Nanobody substitutions against a Cytophagales PepSY-like protein

Target, a putative beta-lactamase-inhibitor-like PepSY-like domain-containing protein from Cytophagales (possibly one domain of it): MKTVRFVLSGLLIWGLTACDQEKNVTPEALPQNAQNFIRTHFPQETILQVVKERDGLTTGFDVILSNGFDLDFTKSGECTQVDGKDQAIPDAVINPEKIRTYVQTNFSQQTIVSWEKNENDRDRYSIELSNGLDLNFDKNGDFLRVDD

Starting nanobody: DVQLVESGGGSVQAGGSLRLSCAASGKTFSIKHMGWFRQAPGKEREGVAAGRTGRDRTYYADSVKGRFTVSLDNAENTVYLQMNSLKPEDTALYYCAASRSISRRYFFEGEPDYWGQGTQVTVSS

Folding the sequences together gives this model.
């Protein structure tokens, strides 16, 4: 009579929690350089969630910060995406520096709200501006095109 | 991972309307674009419409602009395609797709990371 209730509850939790628990890890699971990156560039934010990713042949980490920013890191801890949603991201996370210079010169009224390094790329770096334009750059940080 | 399930396909007469839905499940917070492709028999798969998650930005192929509307429900992790003024040329298998890239170019010209199985839309004269 009492055991039937507990078994049913346990089974339901297993079905849902097993999937979610396999995705989430603690912040300590991040590579040290990724933890240092977050501390350096986002000192006022806390880590809300860390998810260990599998994307085909490699693993990596997705991080959600208290301001809603979404960061991607490789398995080795290299940052490959900073998504500020509709907020400007810190200049120091936008590399190579030529990208910042290009925007300051050619789009001076806009802020950069997202940055991405594309490992399989024709376009090595992509940014998103506050006006919704997407700009693409080669491996040297030289401008390639605007996608509108 | 992420799984996409489409619904809402069917048959209509030219001038009619259909609404497609695509529900995403799994690690949905990593999705930066969601949208729709289509493939007619004997043709290459082509992008139709997409939205940037967490933003009020949408994109359309020229052939559907003004007739189709894409919308995102972030709370439900669902993308919709409202198709109005349908033409026989719109007949195709419609696929939901999602990408982890912030670049809309990687959604339309690259390969989206996740695909649904497709839903048929048939528009008769």
């Amino acid at each position: 009579m009492k055991t039937v209730r507990f078994v049913l509850s346990g089974l339901l939790i297993w079905g849902l929690t097993a999937c979610d628990q396999e995705k989430n890890v603690t912040p300590e699971a991040l590579p040290q350089n990724a933890q240092n990156f977050i501390r350096t560039h986002f000192p006022q934010e806390t880590i809300l969630q860390v998810v260990k990713e599998r994307d085909g042949l490699t693993t990596g980490f997705d991080v959600i910060l208290s301001n809603g920013f979404d960061l991607d890191f490789t398995k080795s801890g290299e940052c490959t995406q900073v998504d500020g949603k509709d907020q400007a991201i810190p200049d120091a996370v936008i590399n190579p520096e030529k990208i910042r210079t290009y925007v300051q010169t050619n789009f001076s009224q806009q802020t950069i709200v997202s940055w991405e390094k594309n490992e399989n790329d024709r376009d090595r770096y992509s940014i998103e501006l506050s006006n919704g334009l997407d700009l693409n750059f080669d491996k040297n940080g030289d401008f390639l095109r605007v996608d509108d | 991972d992420v799984q996409l399930v489409e619904s809402g396909g069917g048959s209509v007469q030219a001038g009619g309307s259909l609404r497609l839905s695509c529900a995403a499940s799994g690690k949905t917070f990593s999705i930066k674009h969601m949208g729709w492709f289509r493939q007619a028999p004997g043709k290459e798969r082509e992008g139709v419409a997409a939205g940037r998650t967490g933003r009020d930005r949408t994109y359309y192929a020229d052939s559907v602009k003004g007739r189709f509307t894409v919308s995102l429900d972030n709370a439900e992790n669902t993308v919709y395609l409202q198709m109005n003024s349908l033409k026989p040329e719109d007949t195709a298998l419609y696929y939901c797709a999602a990408s982890r890239s912030i670049s809309r170019r990687y959604f339309f010209e690259g390969e989206p990371d996740y695909w649904g199985q497709g839903t048929q839309v048939t528009v008769s004269s």

The site was a largely acidic surface formed by target strands and loops. At the start, nanobody CDR1 lay near target D62, I64 and D70, CDR2 near target K85 and E128, and CDR3 reached toward target E116, N118 and D147. All structures and binding outcomes here were computed, and none was measured. Numbering is sequential along each chain, with no antibody scheme, and residues belong to the nanobody unless marked as the target's. Each variant was built on and compared with the reference, the best design up to that point.

G54->R with R105->Y ranked far worse. G54 in CDR2 had made no steady contact, while R105 in CDR3 had formed a salt bridge with target D123 and packed against target R145 and D147. The variant could not be placed reliably, so the lost charge and the added bulk at 54 both remained possible causes.

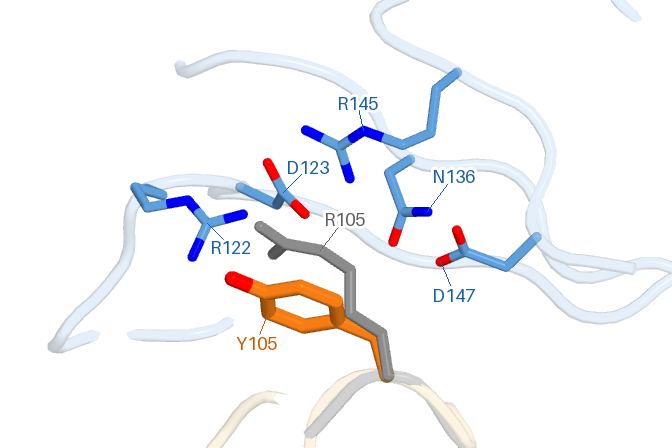
R105->Y overlaid on the reference pose near target D123, R145 and D147, with the old side chain gray, the new one orange and target residues blue. Here and below, any dashes link polar atoms that lie close in one sampled model; the text follows the consensus of the predictions, so the two can differ.

F29->R in CDR1 ranked better and became the reference. Phenylalanine had rested against target V51, D62 and I64. Arginine kept the I64 contact and added a salt bridge to D62, probably suiting a patch that mixes hydrophobic and acidic groups. Elsewhere R55 gained a bridge to target D83, while R100 lost its bridges to target D62 and D72.

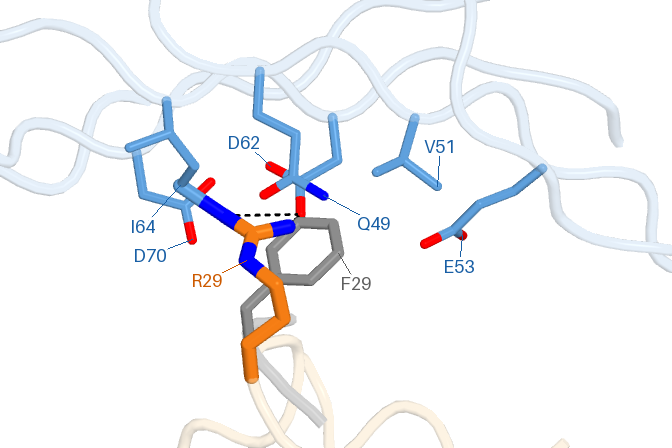
F29->R beside target V51, D62 and I64.

S30->G in CDR1 ranked far worse. Serine had only grazed target E53, and glycine made no lasting contact. So small a change in contacts did not explain the drop.

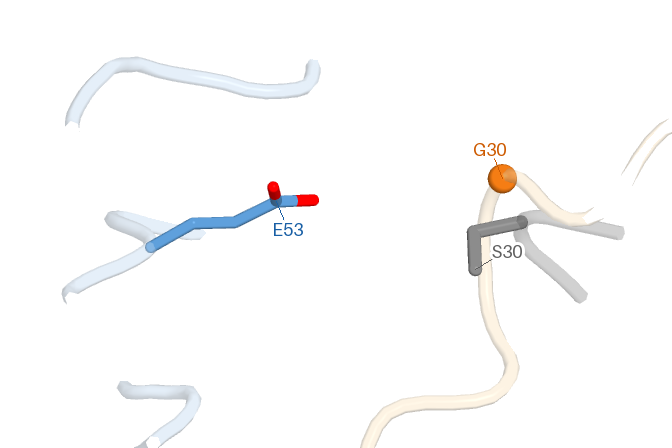
S30->G near target E53.

The pair R55->S and Y106->H ranked far worse. R55 in CDR2 had bridged to target D83, D86 and E128 and hydrogen-bonded to the target K85 backbone, whereas Y106 in CDR3 had only brushed target D121. No dependable pose emerged. Losing the arginine seemed the likelier cause, although it was not tested separately.

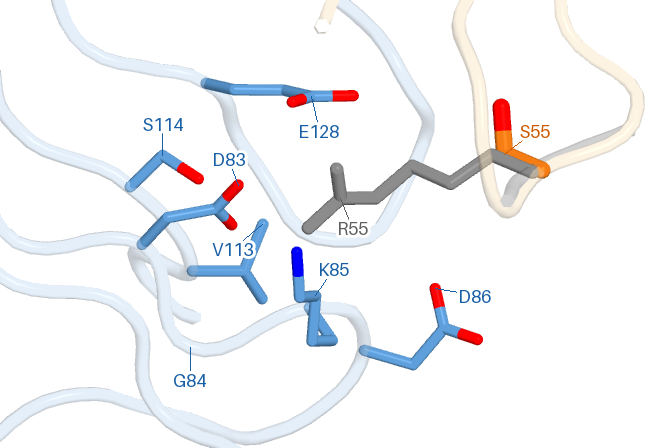
R55->S overlaid on the reference pose among target D83, K85, D86 and E128.

R29->F with R57->H left the ranking about the same, and neither was kept. F29 recovered its packing on target V51 but gave up the salt bridge to target D62. In CDR2, H57 stayed against target G132 without arginine's bridge to target E128 or its bond to the target S130 backbone. Since arginine had earlier been favored at 29, histidine may have offset the reversion.

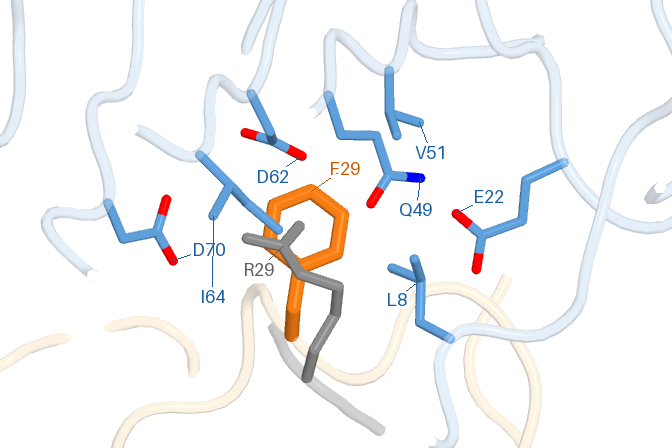
R29->F beside target V51, D62 and I64.

Combining S30->G with Y106->L gave a variant that ranked better, and both were carried forward. G30 again made no steady contact, but L106 packed on target N118, where the reference's tyrosine had merely skimmed target D121. The pose shifted: R100 regained its bridge to target D72 and I102 reached target E128, while R55 and R57 lost bridges to target D83 and E128, respectively. Because S30->G alone had done badly, leucine made the difference here, perhaps by letting CDR3 settle differently.

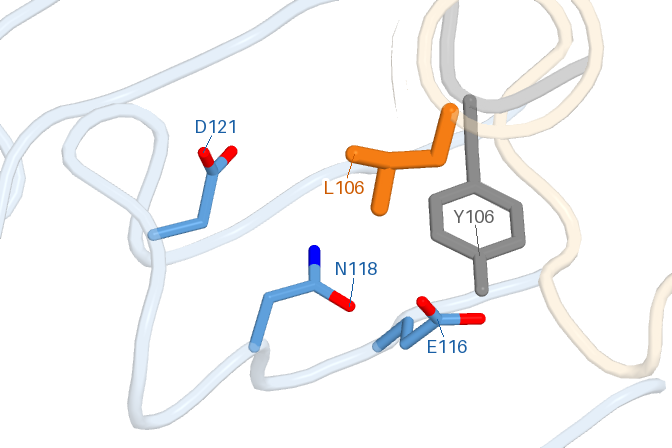
Y106->L near target E116, N118 and D121.

I102->F together with L106->F ranked far worse. I102 in CDR3 had nestled among target Q81, S114, W115, E116, I127 and E128, with a backbone hydrogen bond to E116, and L106 had lain on target N118. The variant had no trustworthy pose. One or both rings may have been too large for these spaces.

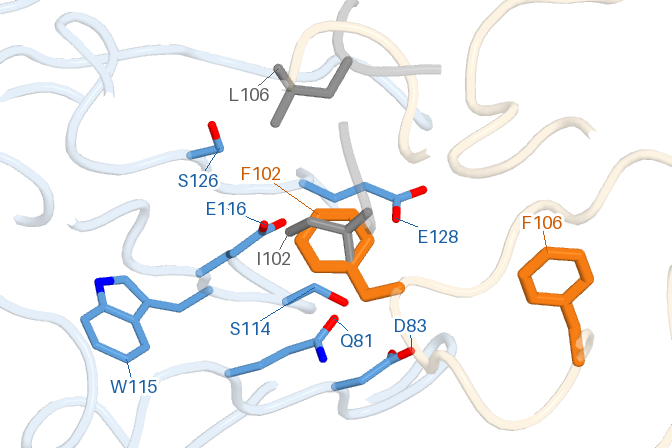
I102->F and L106->F, with target Q81, S114, W115, E116 and E128.

G26->M with T53->S ranked better, making this the new reference. In CDR1, glycine had lightly touched target G15 and C19, and methionine held no steady contact in this model. At 53 in CDR2, threonine and serine alike only grazed target K85. The contacts offered no reason for the gain.

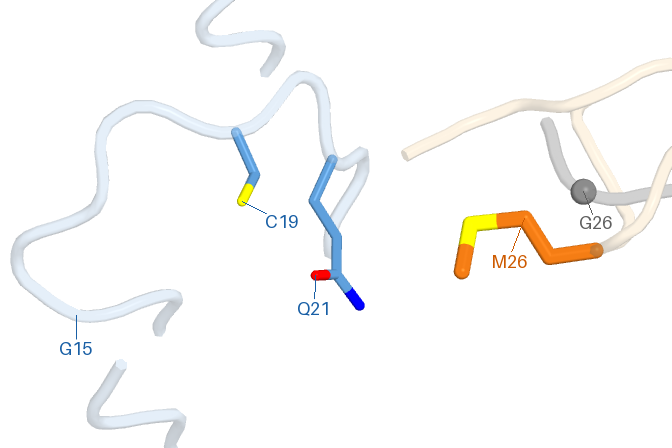
G26->M near target G15, C19 and Q21.

With R57->H and Y114->V the design ranked better, and both stayed. Histidine packed on target G132 as arginine had, with no salt bridge left to lose. Position 114 in CDR3 traded a glancing contact with target E22 for one with target L57. R29 gained a bridge to target D70 and a bond to the target G68 backbone, although it also neared the like charge of target K85. The benefit may have been indirect and could not be assigned to either substitution.

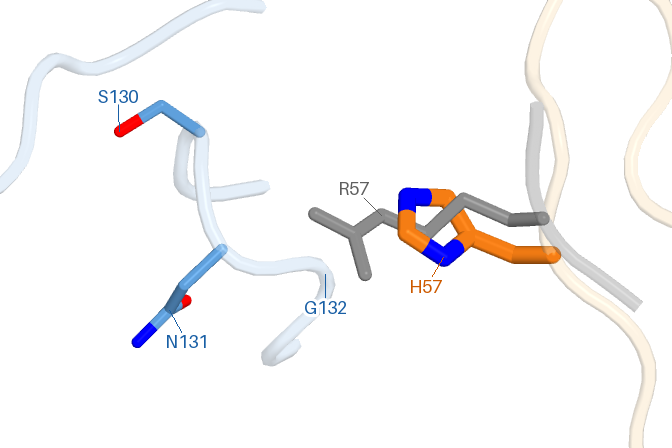
R57->H beside target S130, N131 and G132.

T28->K with R104->G ranked far worse. K28 in CDR1 turned a hydrogen bond with target E22 into a salt bridge. R104 in CDR3 had packed on target D147 and D148 and made backbone-mediated bonds with target D134 and D148, all of which glycine lost. R29 also let go of target G68 and D70. Releasing CDR3 from this acidic patch probably outweighed the new bridge.

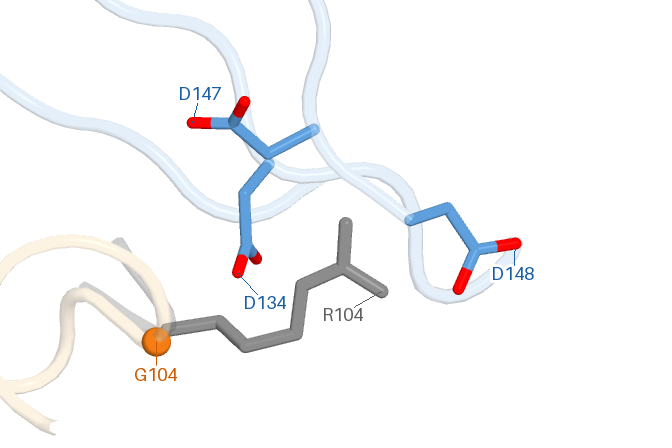
R104->G near target D134, D147 and D148.

On its own, I102->Y ranked far worse. Isoleucine had fitted against target Q81, E116, S126, I127 and E128, and with tyrosine no pose could be assigned reliably. Taken with the phenylalanine variant, this suggested a space that accepts a branched aliphatic side chain but not an aromatic ring.

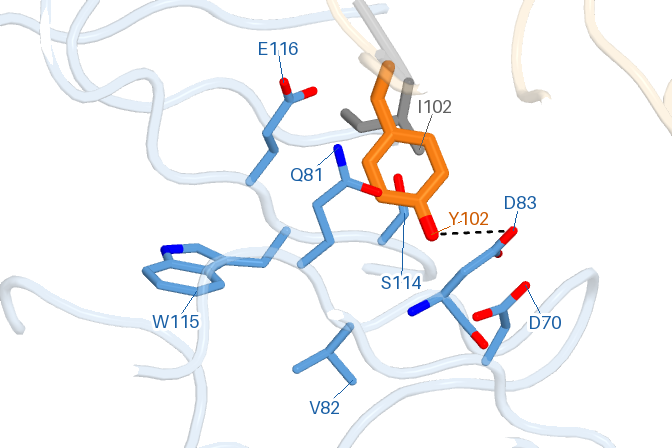
I102->Y near target Q81, S114, W115 and E116.

The ranking was essentially unchanged by R29->Q with G30->R, so the reference stood. Q29 kept the packing on target I64 and replaced the links to target G68 and D70 with a hydrogen bond to target K85. R30 bridged to target E22 and E53, where glycine had only brushed target D62. T28 lost its bond to target E22 and R100 its bridge to target D62. Moving the charge along CDR1 apparently balanced gains against losses.

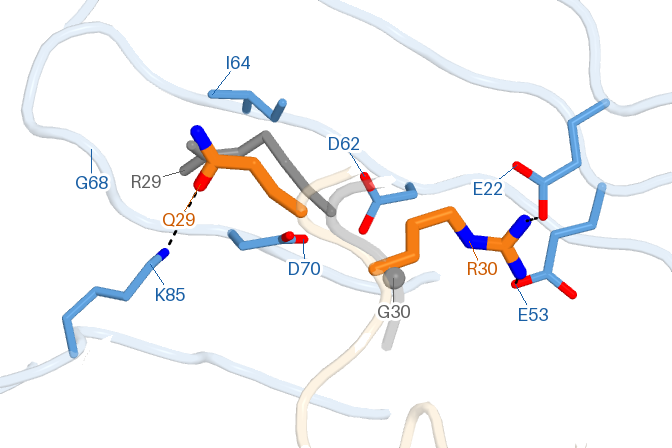
R29->Q and G30->R among target E22, E53, I64, D70 and K85.

R55->Y with L106->Q ranked far worse. Tyrosine kept contact with target K85 and hydrogen-bonded to target D83, but lacked arginine's bridges to target D86 and E128 and its bonds to the target L129 and S130 backbone. Q106 only skimmed target N118 and N120, and CDR1 lost several polar contacts. Both the missing charge and the looser packing could have contributed.

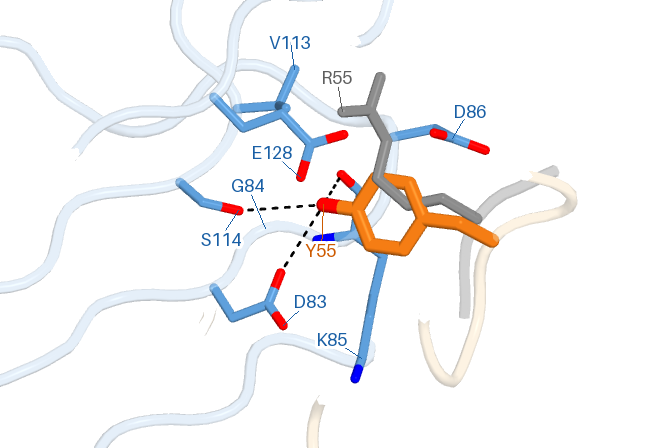
R55->Y among target D83, K85, D86 and E128.

The variant carrying H57->R and R104->H ranked worse. R57 added a bond to the target G132 backbone. H104 stayed packed on target D147 and D148 and gained a hydrogen bond to target D134, but lost the bond to the D148 backbone. A mostly neutral histidine may complement these acids less well than arginine, though the reversion at 57 could also have mattered.

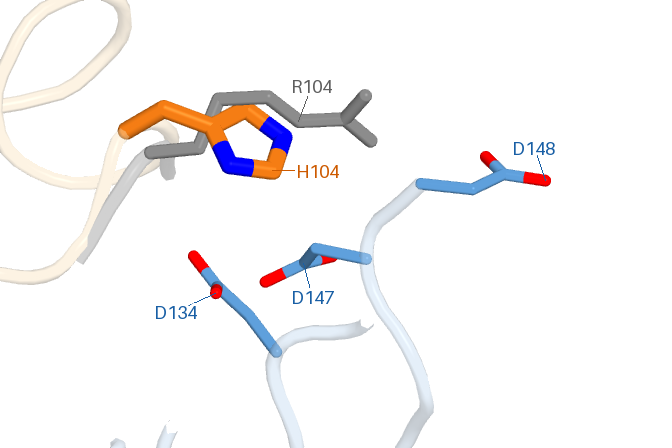
R104->H beside target D134, D147 and D148.

S101->N with R104->E ranked far worse. N101 in CDR3 kept serine's hydrogen bond to target E116 and added one to target N118. E104 lost arginine's contacts and put a negative charge near target D134 and D147. The pose moved, and CDR1 lost its links to target E22, G68 and D70. Charge repulsion was the most plausible cause.

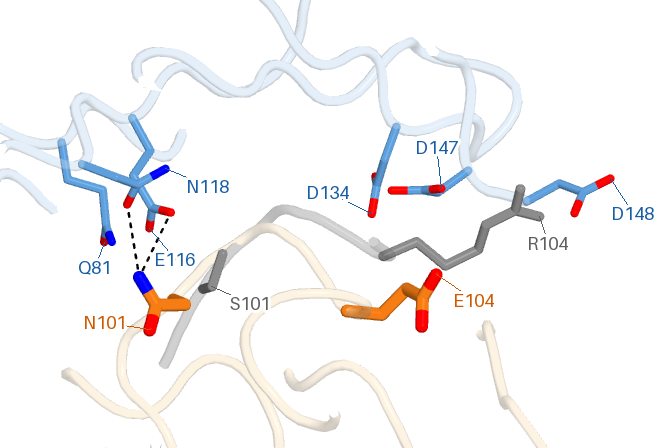
S101->N and R104->E, with target E116, N118, D134 and D147.

T28->S with R55->I ranked worse. Serine did not hold threonine's bond to target E22. Isoleucine still packed on target K85 but could form none of arginine's salt bridges or side-chain hydrogen bonds, and R29 lost target G68 and D70. Hydrophobic contact alone appeared insufficient at 55, although the change at 28 may have shared the cost.

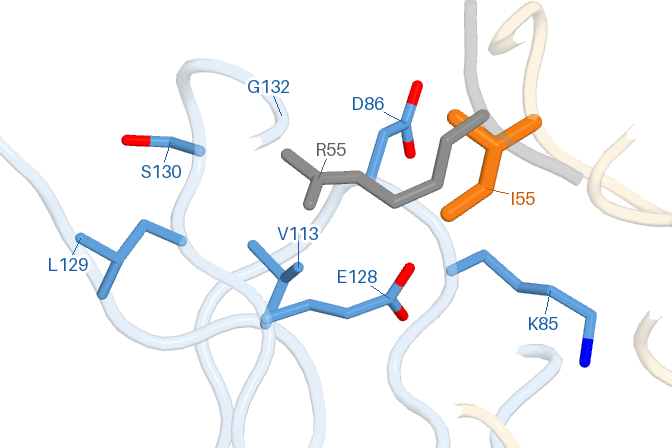
R55->I near target K85, D86 and E128.

I31->A in CDR1 ranked about level with the reference and was not kept. Alanine lost isoleucine's packing on target L57. T28 released target E22, R29 exchanged target G68 and D70 for target Q49, and I102 picked up target W115. These CDR1 contacts therefore seemed dispensable or replaceable.

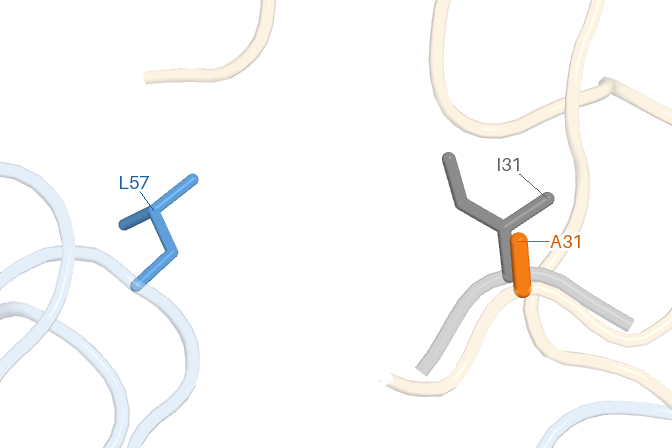
I31->A beside target L57.

The best design overall carried G26->M, F29->R, S30->G, T53->S, R57->H, Y106->L and Y114->V. It ranked far better than the start, with a confidently predicted interface in which M26 did pack on target E22.

Final nanobody: DVQLVESGGGSVQAGGSLRLSCAASMKTRGIKHMGWFRQAPGKEREGVAAGRSGRDHTYYADSVKGRFTVSLDNAENTVYLQMNSLKPEDTALYYCAASRSISRRLFFEGEPDVWGQGTQVTVSS

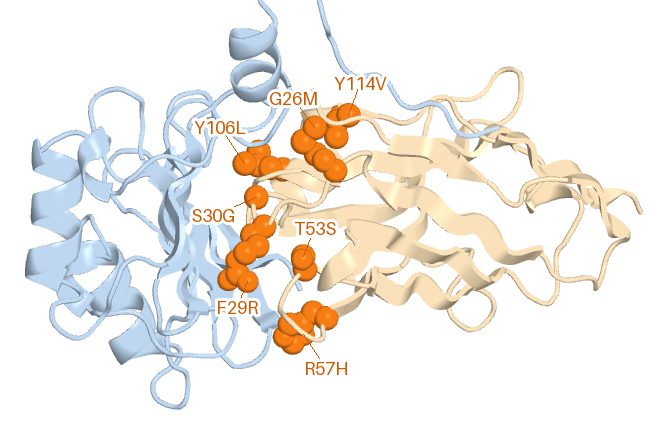
The final complex, with the target pale blue, the nanobody pale orange and side chains that differ from the start as orange spheres.

The predictions favored positive side chains facing the target's acids, around a closely fitted aliphatic residue. The clearest requirement was I102, against target Q81, E116 and I127. R55, by target D86 and E128, and R104, by target D147 and D148, also appeared to carry the interface: every variant replacing either ranked worse, though always with a second substitution. K32 and R52 near target D83, R100 near target D62 and D72, and R105 near target D123 supplied further salt bridges. Arginine suited 29, leucine suited 106 against target N118, and 57 did not need a charge, while 31 tolerated a smaller side chain. The models argued against aromatic rings at 102, uncharged residues at 55, neutral or acidic ones at 104, and glycine at 30 without the accompanying leucine at 106.